The starting design was a nanobody set against peptidase M23 from Fodinibius.

Target: MNTYSDYNFGKVMDYPDNRDALYLFDFSQGYDADFIRSKEWGIGKYNEKRSNMYLESMFHNERNVHMGIDIWTQTGAPVFSFWDGEVAYIQNNDQPGDYGPTIVIKYELNDSPLYALYGHLSEEALEMVSVGEAIKKGQKIATLGSQGVNGGWAPHLHFQLSVEDPQEADMPGVVAPENREEALQTFPDPRIVLGDLY

Starting nanobody: QVQLQESGGGLVQPGGSLRLSCAASGSVFVIMGAGWYRQAPGKQREQVATISGRRGIKYADSVKGRFTISRDNAKNTVYLQMNSLKPEDTAVYYCNAVVLDEDGLLVESWGQGTQVTVSS

Residues are numbered sequentially along each chain, not by an antibody scheme. All structures and binding changes here were predicted by computer, and none was confirmed by measurement.

The nanobody sat on a mostly loop-built surface. In CDR1, Phe29 lay against the target's Gln147, Val30 against Pro96, and Met32 against Gly97 and Trp153. Arg54 of CDR2 reached the target's Asp98 and Tyr99, while CDR3 covered its Tyr31, Asp32, Met53 and Leu55.

The first step changed glycine 104 to asparagine, leucine 106 to isoleucine and glutamate 108 to aspartate, all in CDR3. This variant was predicted to bind less avidly than the start. Gly104 had made a backbone hydrogen bond with the target's Ala33, and Leu106 had rested on its Tyr31 and Met53. A new side chain or altered branching may have disturbed that fit, but no reliable pose emerged.

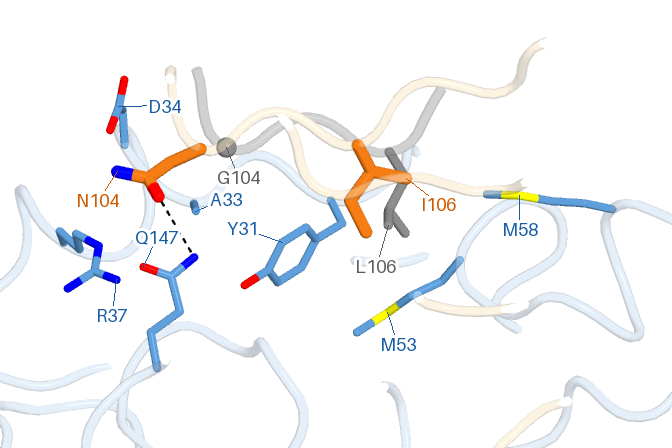
Glycine 104 to asparagine and leucine 106 to isoleucine near the target's Tyr31, Ala33 and Met53, with old side chains gray, new ones orange and target residues blue. In every panel, a dashed line is a polar contact in that particular model; the text follows the consensus of the predictions, so the two can differ.

Next, phenylalanine 29 to tyrosine and glycine 33 to alanine were set against the start, and computed binding was far superior. Tyr29 kept the contact with the target's Gln147. Gly33 had only grazed the target's Leu55, whereas alanine's methyl met Phe59, plausibly adding hydrophobic contact. The nanobody's Arg55 also settled against the target's Phe59 and Arg63. The pair became the running best.

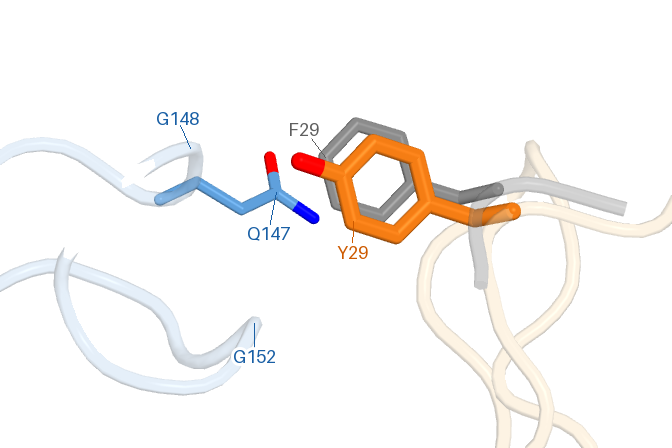
Phenylalanine 29 to tyrosine beside the target's Gln147, Gly148 and Gly152.

A variant with tyrosine 29 to phenylalanine, alanine 33 to glycine and serine 52 to alanine was modelled as a much weaker binder. Position 33 lost the target's Phe59, and neither residue at 52 made steady contact. Arg54 and Arg55 found new salt bridges, evidently too little compensation.

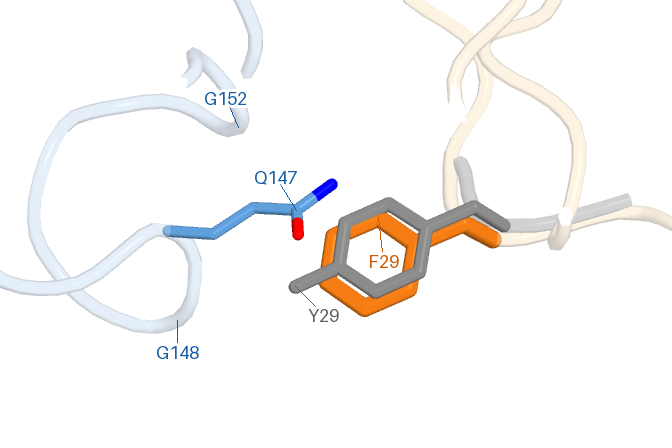
Tyrosine 29 to phenylalanine beside the target's Gln147 and Gly148.

On changing tyrosine 29 to leucine alone, expected affinity fell sharply. The ring had lain against the target's Gln147, and leucine gave no dependable pose. A flat aromatic face probably suits this glycine-rich loop better than a branched chain does.

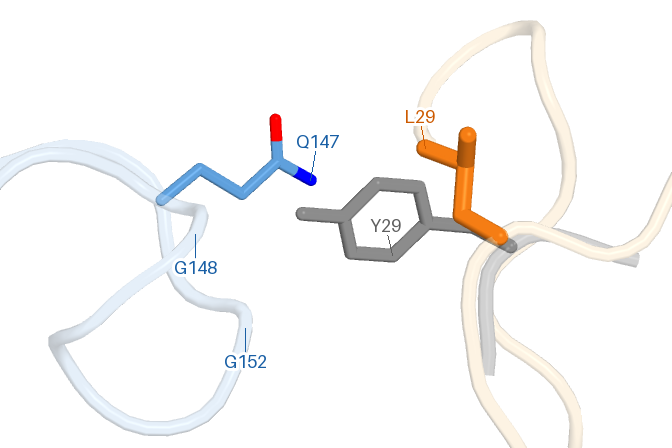
Tyrosine 29 to leucine near the target's Gln147 and Gly152.

With tyrosine 29 to phenylalanine, arginine 54 to isoleucine and leucine 105 to phenylalanine in place, predicted binding was far weaker than for the running best. Arg54 had formed salt bridges with the target's Asp98 and Asp170, which isoleucine cannot do. That made it a suspect, though the three mutations came together and left the pose uncertain.

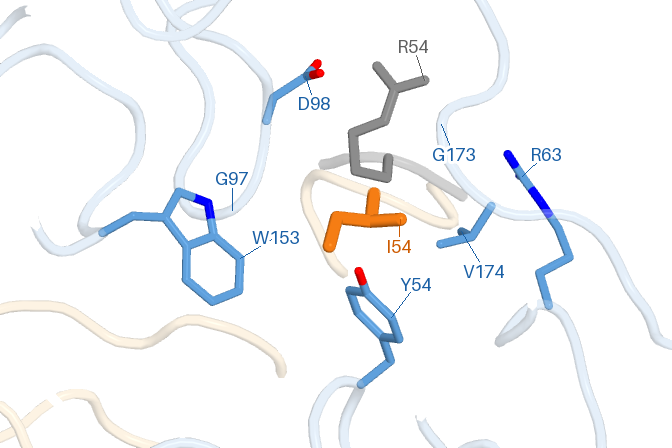
Arginine 54 to isoleucine near the target's Gly97 and Asp98.

Lysine 58 to asparagine, in CDR2, was a probable wash. The lysine's salt bridge to the target's Glu62 disappeared, as did Arg54's contacts with Gly97 and Asp98. Those pairings seemed dispensable, perhaps because water competes well for exposed charges. The running best kept its lysine.

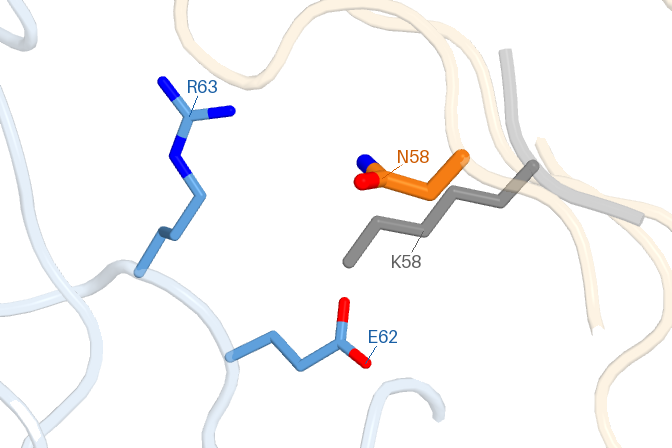
Lysine 58 to asparagine beside the target's Glu62 and Arg63.

The arginine 55 to lysine variant was predicted to bind more avidly than the running best. Arginine had sat close to a like charge, the target's Arg63, while lysine formed a salt bridge with Glu168. The neighbouring Arg54 moved too, bridging to Glu168 and hydrogen bonding to Asn93. Trading repulsion for attraction likely helped, and Lys55 was carried forward.

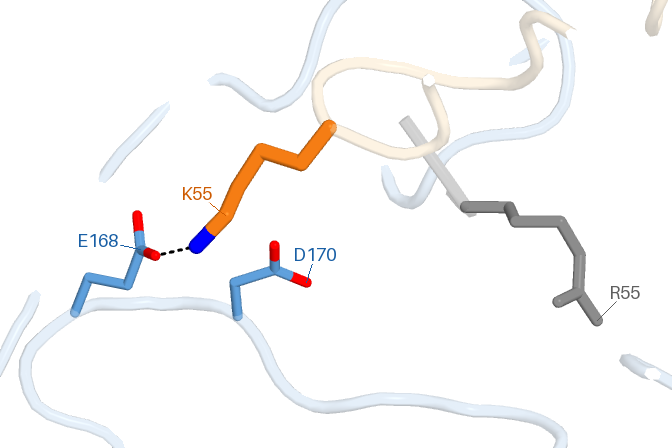
Arginine 55 to lysine near the target's Glu168 and Asp170, with the old binder laid onto the new pose.

Alanine 34 to valine with arginine 54 to asparagine proved far inferior in computed binding. Arg54 had paired with the target's Glu168 and Asp170, whereas the short, neutral asparagine only brushed the surface. Position 34 lost its faint touch on the target's Met58, and Glu108 its hydrogen bond to Ser57. The missing charge was a plausible cause, though not an isolated one.

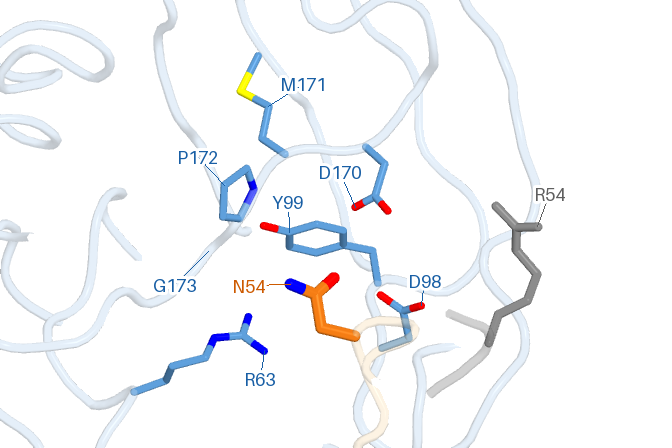
Arginine 54 to asparagine near the target's Asp98, Tyr99 and Asp170, with the old binder laid onto the new pose.

Tyrosine 29 to histidine, serine 52 to asparagine and lysine 55 to tyrosine together made a much weaker predicted binder. The old residues had engaged the target's Gln147, its Phe59 and Arg63, and its Glu168, respectively. With three contact points altered and no trustworthy pose, the loss could not be apportioned.

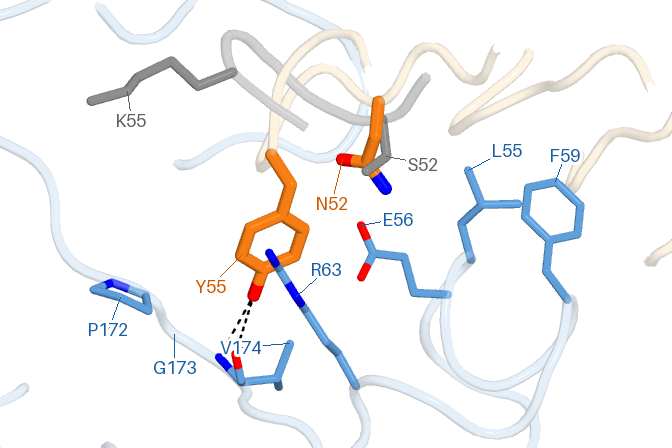
Lysine 55 to tyrosine and serine 52 to asparagine near the target's Phe59 and Arg63.

When tyrosine 29 to phenylalanine was paired with alanine 33 to glycine, expected affinity dropped steeply. Phe29 still met the target's Gln147, but Gly33 merely skimmed Met58 and Phe59. The Tyr29 and Ala33 pair therefore still appeared to matter with Lys55 present, though their separate shares remained unknown.

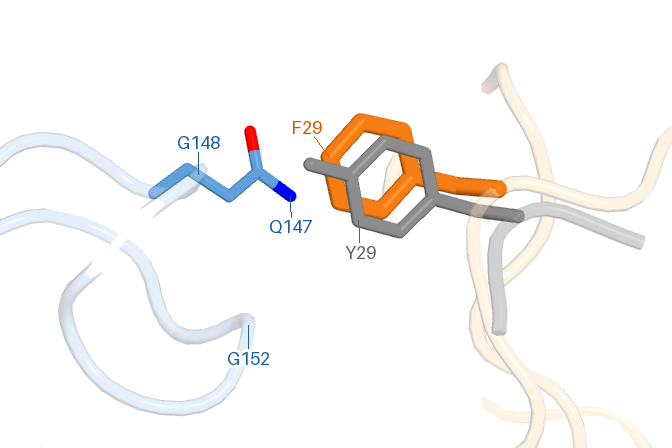
Tyrosine 29 to phenylalanine against the target's Gln147, Gly148 and Gly152.

With alanine 33 to tryptophan and lysine 55 to histidine, modelled binding was weaker than for the running best. The pose shifted: Trp33 lay on the target's Glu56 instead of Phe59, and His55 hydrogen bonded to Glu56 and Arg63. Both salt bridges to Glu168 were gone. The bulky indole may not have fitted where a methyl had.

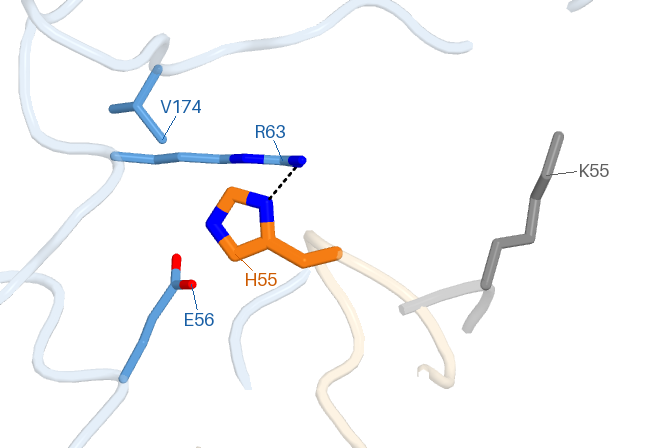
Lysine 55 to histidine near the target's Glu56 and Arg63, with the old binder laid onto the new pose.

Alanine 33 to glycine, serine 52 to aspartate and aspartate 101 to threonine left predicted binding about level. The nanobody shifted, Gly33 lost the target's Phe59, and Asp52 touched that ring instead, without serine's hydrogen bond to Arg63. Arg54 swapped the target's Glu168 for Asp98 and Tyr99, while position 101 stayed clear. Ala33 thus looked dispensable in this arrangement, but the running best was unchanged.

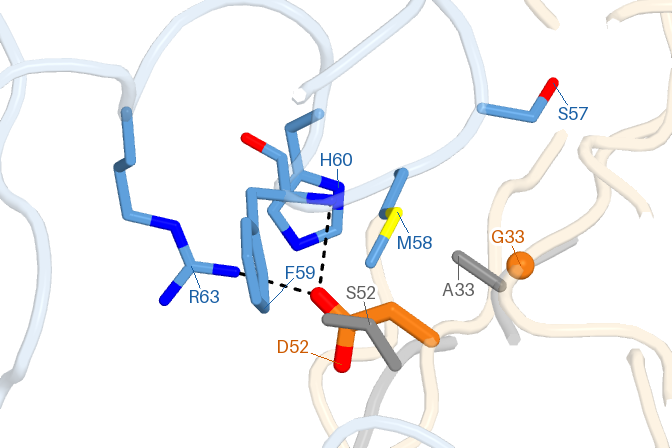
Serine 52 to aspartate and alanine 33 to glycine near the target's Ser57, Phe59 and Arg63.

The variant with methionine 32 to aspartate, glycine 35 to valine and valine 98 to isoleucine was expected to bind far less avidly. Met32 had nestled against the target's Pro96, Gly97 and Trp153, an unwelcoming place for a charge. The other two mutations added bulk near its Met58. Any of them could have contributed, and the pose was unresolved.

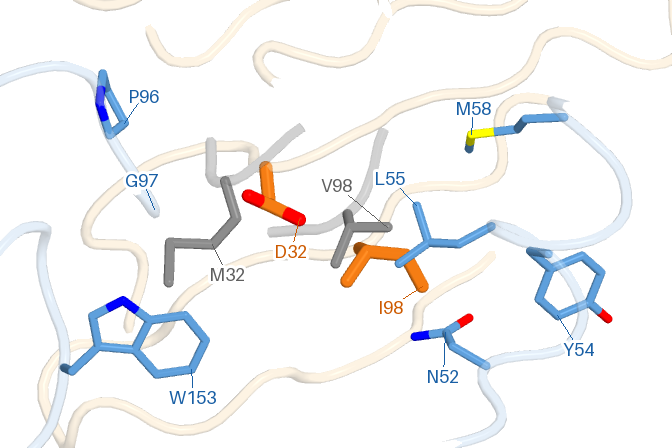
Methionine 32 to aspartate and valine 98 to isoleucine near the target's Leu55, Met58, Pro96 and Trp153.

Serine 52 to alanine, aspartate 101 to threonine and glutamate 102 to leucine gave computed binding superior to the running best. Ala52 stayed on the target's Phe59 but gave up the hydrogen bond to Arg63. Positions 101 and 102 made no lasting contact before or after, so the contacts did not explain the gain. Shedding two negative charges may have suited this acidic target. All three were kept.

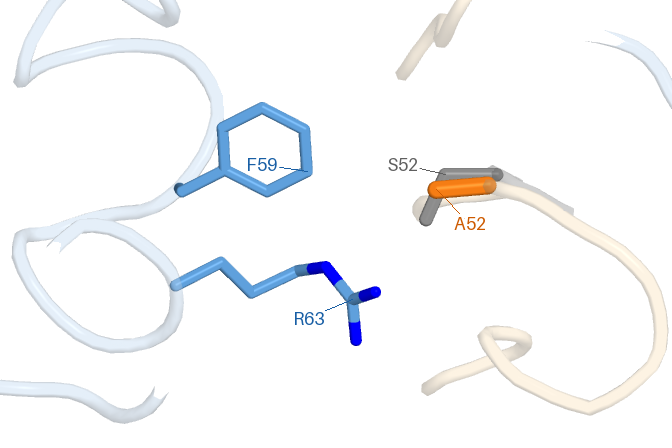
Serine 52 to alanine beside the target's Phe59 and Arg63.

Lysine 55 to tyrosine, on its own, produced a weaker predicted binder. The ring lay against the target's Phe59 and Val174, but position 55 lost its salt bridge to Glu168, and Arg54 lost its bonds to Asn93, Asp98 and Glu168. The added hydrophobic contact apparently did not repay that polar network.

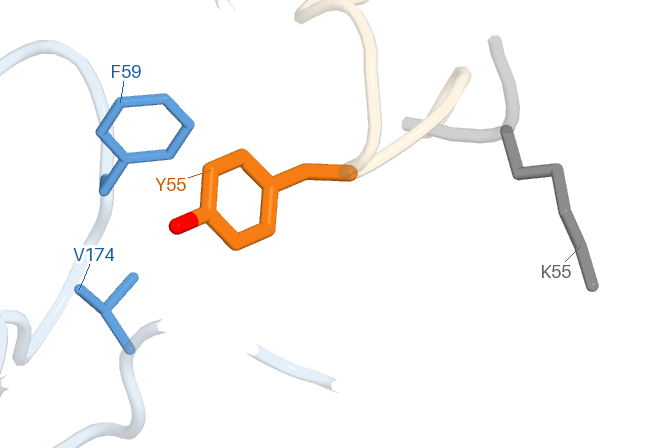
Lysine 55 to tyrosine near the target's Phe59 and Val174, with the old binder laid onto the new pose.

On changing leucine 105 to phenylalanine, expected affinity stayed put. Both side chains rested on the target's Asp32, which presumably offered a larger hydrophobic group little more to bury. Glu108 gained contact with the target's Ser57 to no evident benefit, and leucine stayed.

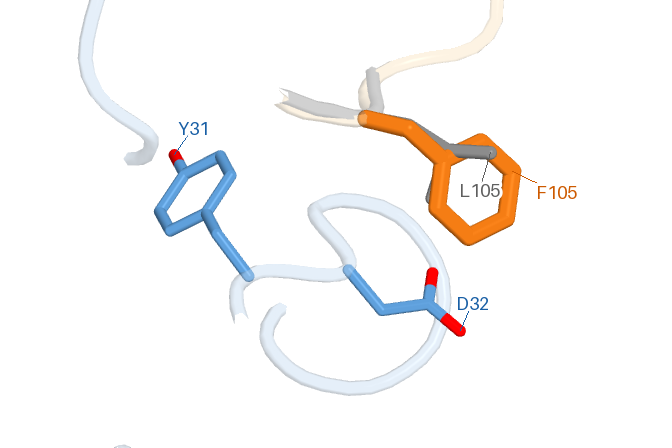
Leucine 105 to phenylalanine beside the target's Tyr31 and Asp32.

The overall best carried Tyr29, Ala33, Ala52, Lys55, Thr101 and Leu102. It was predicted to bind far better than the start, with a confidently modelled interface.

Final nanobody: QVQLQESGGGLVQPGGSLRLSCAASGSVYVIMAAGWYRQAPGKQREQVATIAGRKGIKYADSVKGRFTISRDNAKNTVYLQMNSLKPEDTAVYYCNAVVLTLDGLLVESWGQGTQVTVSS

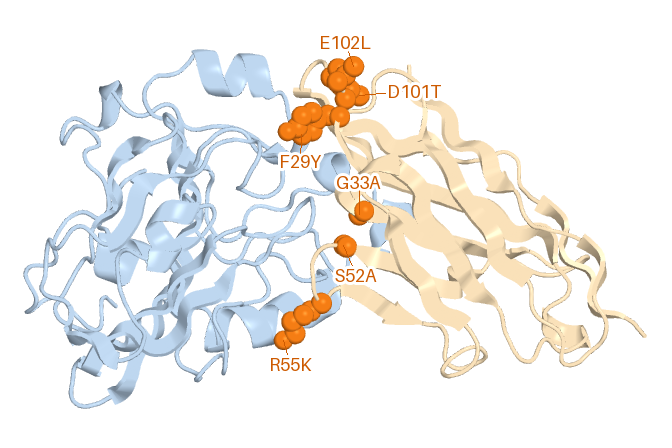
The final complex, with the target pale blue, the nanobody pale orange and side chains that differ from the start as orange spheres.

For this target, the predictions favored an aromatic residue at nanobody position 29 against the target's Gln147, best as tyrosine paired with Ala33. They favored small side chains at 33 and 52 against the target's Phe59, and positive ones at 54 and 55 facing its Glu168, with lysine ahead of arginine or tyrosine at 55. Neutral residues at 101 and 102 did well alongside Ala52.

The nanobody's Met32, Gly104, Leu106 and Val98 also carried the modelled interface and looked worth preserving, though they were only changed in groups. Positions 58 and 105 each tolerated a substitution. The predictions argued against leucine at 29 and tyrosine at 55 and, less cleanly, against a charge at 32, bulk at 33 or a neutral side chain at 54.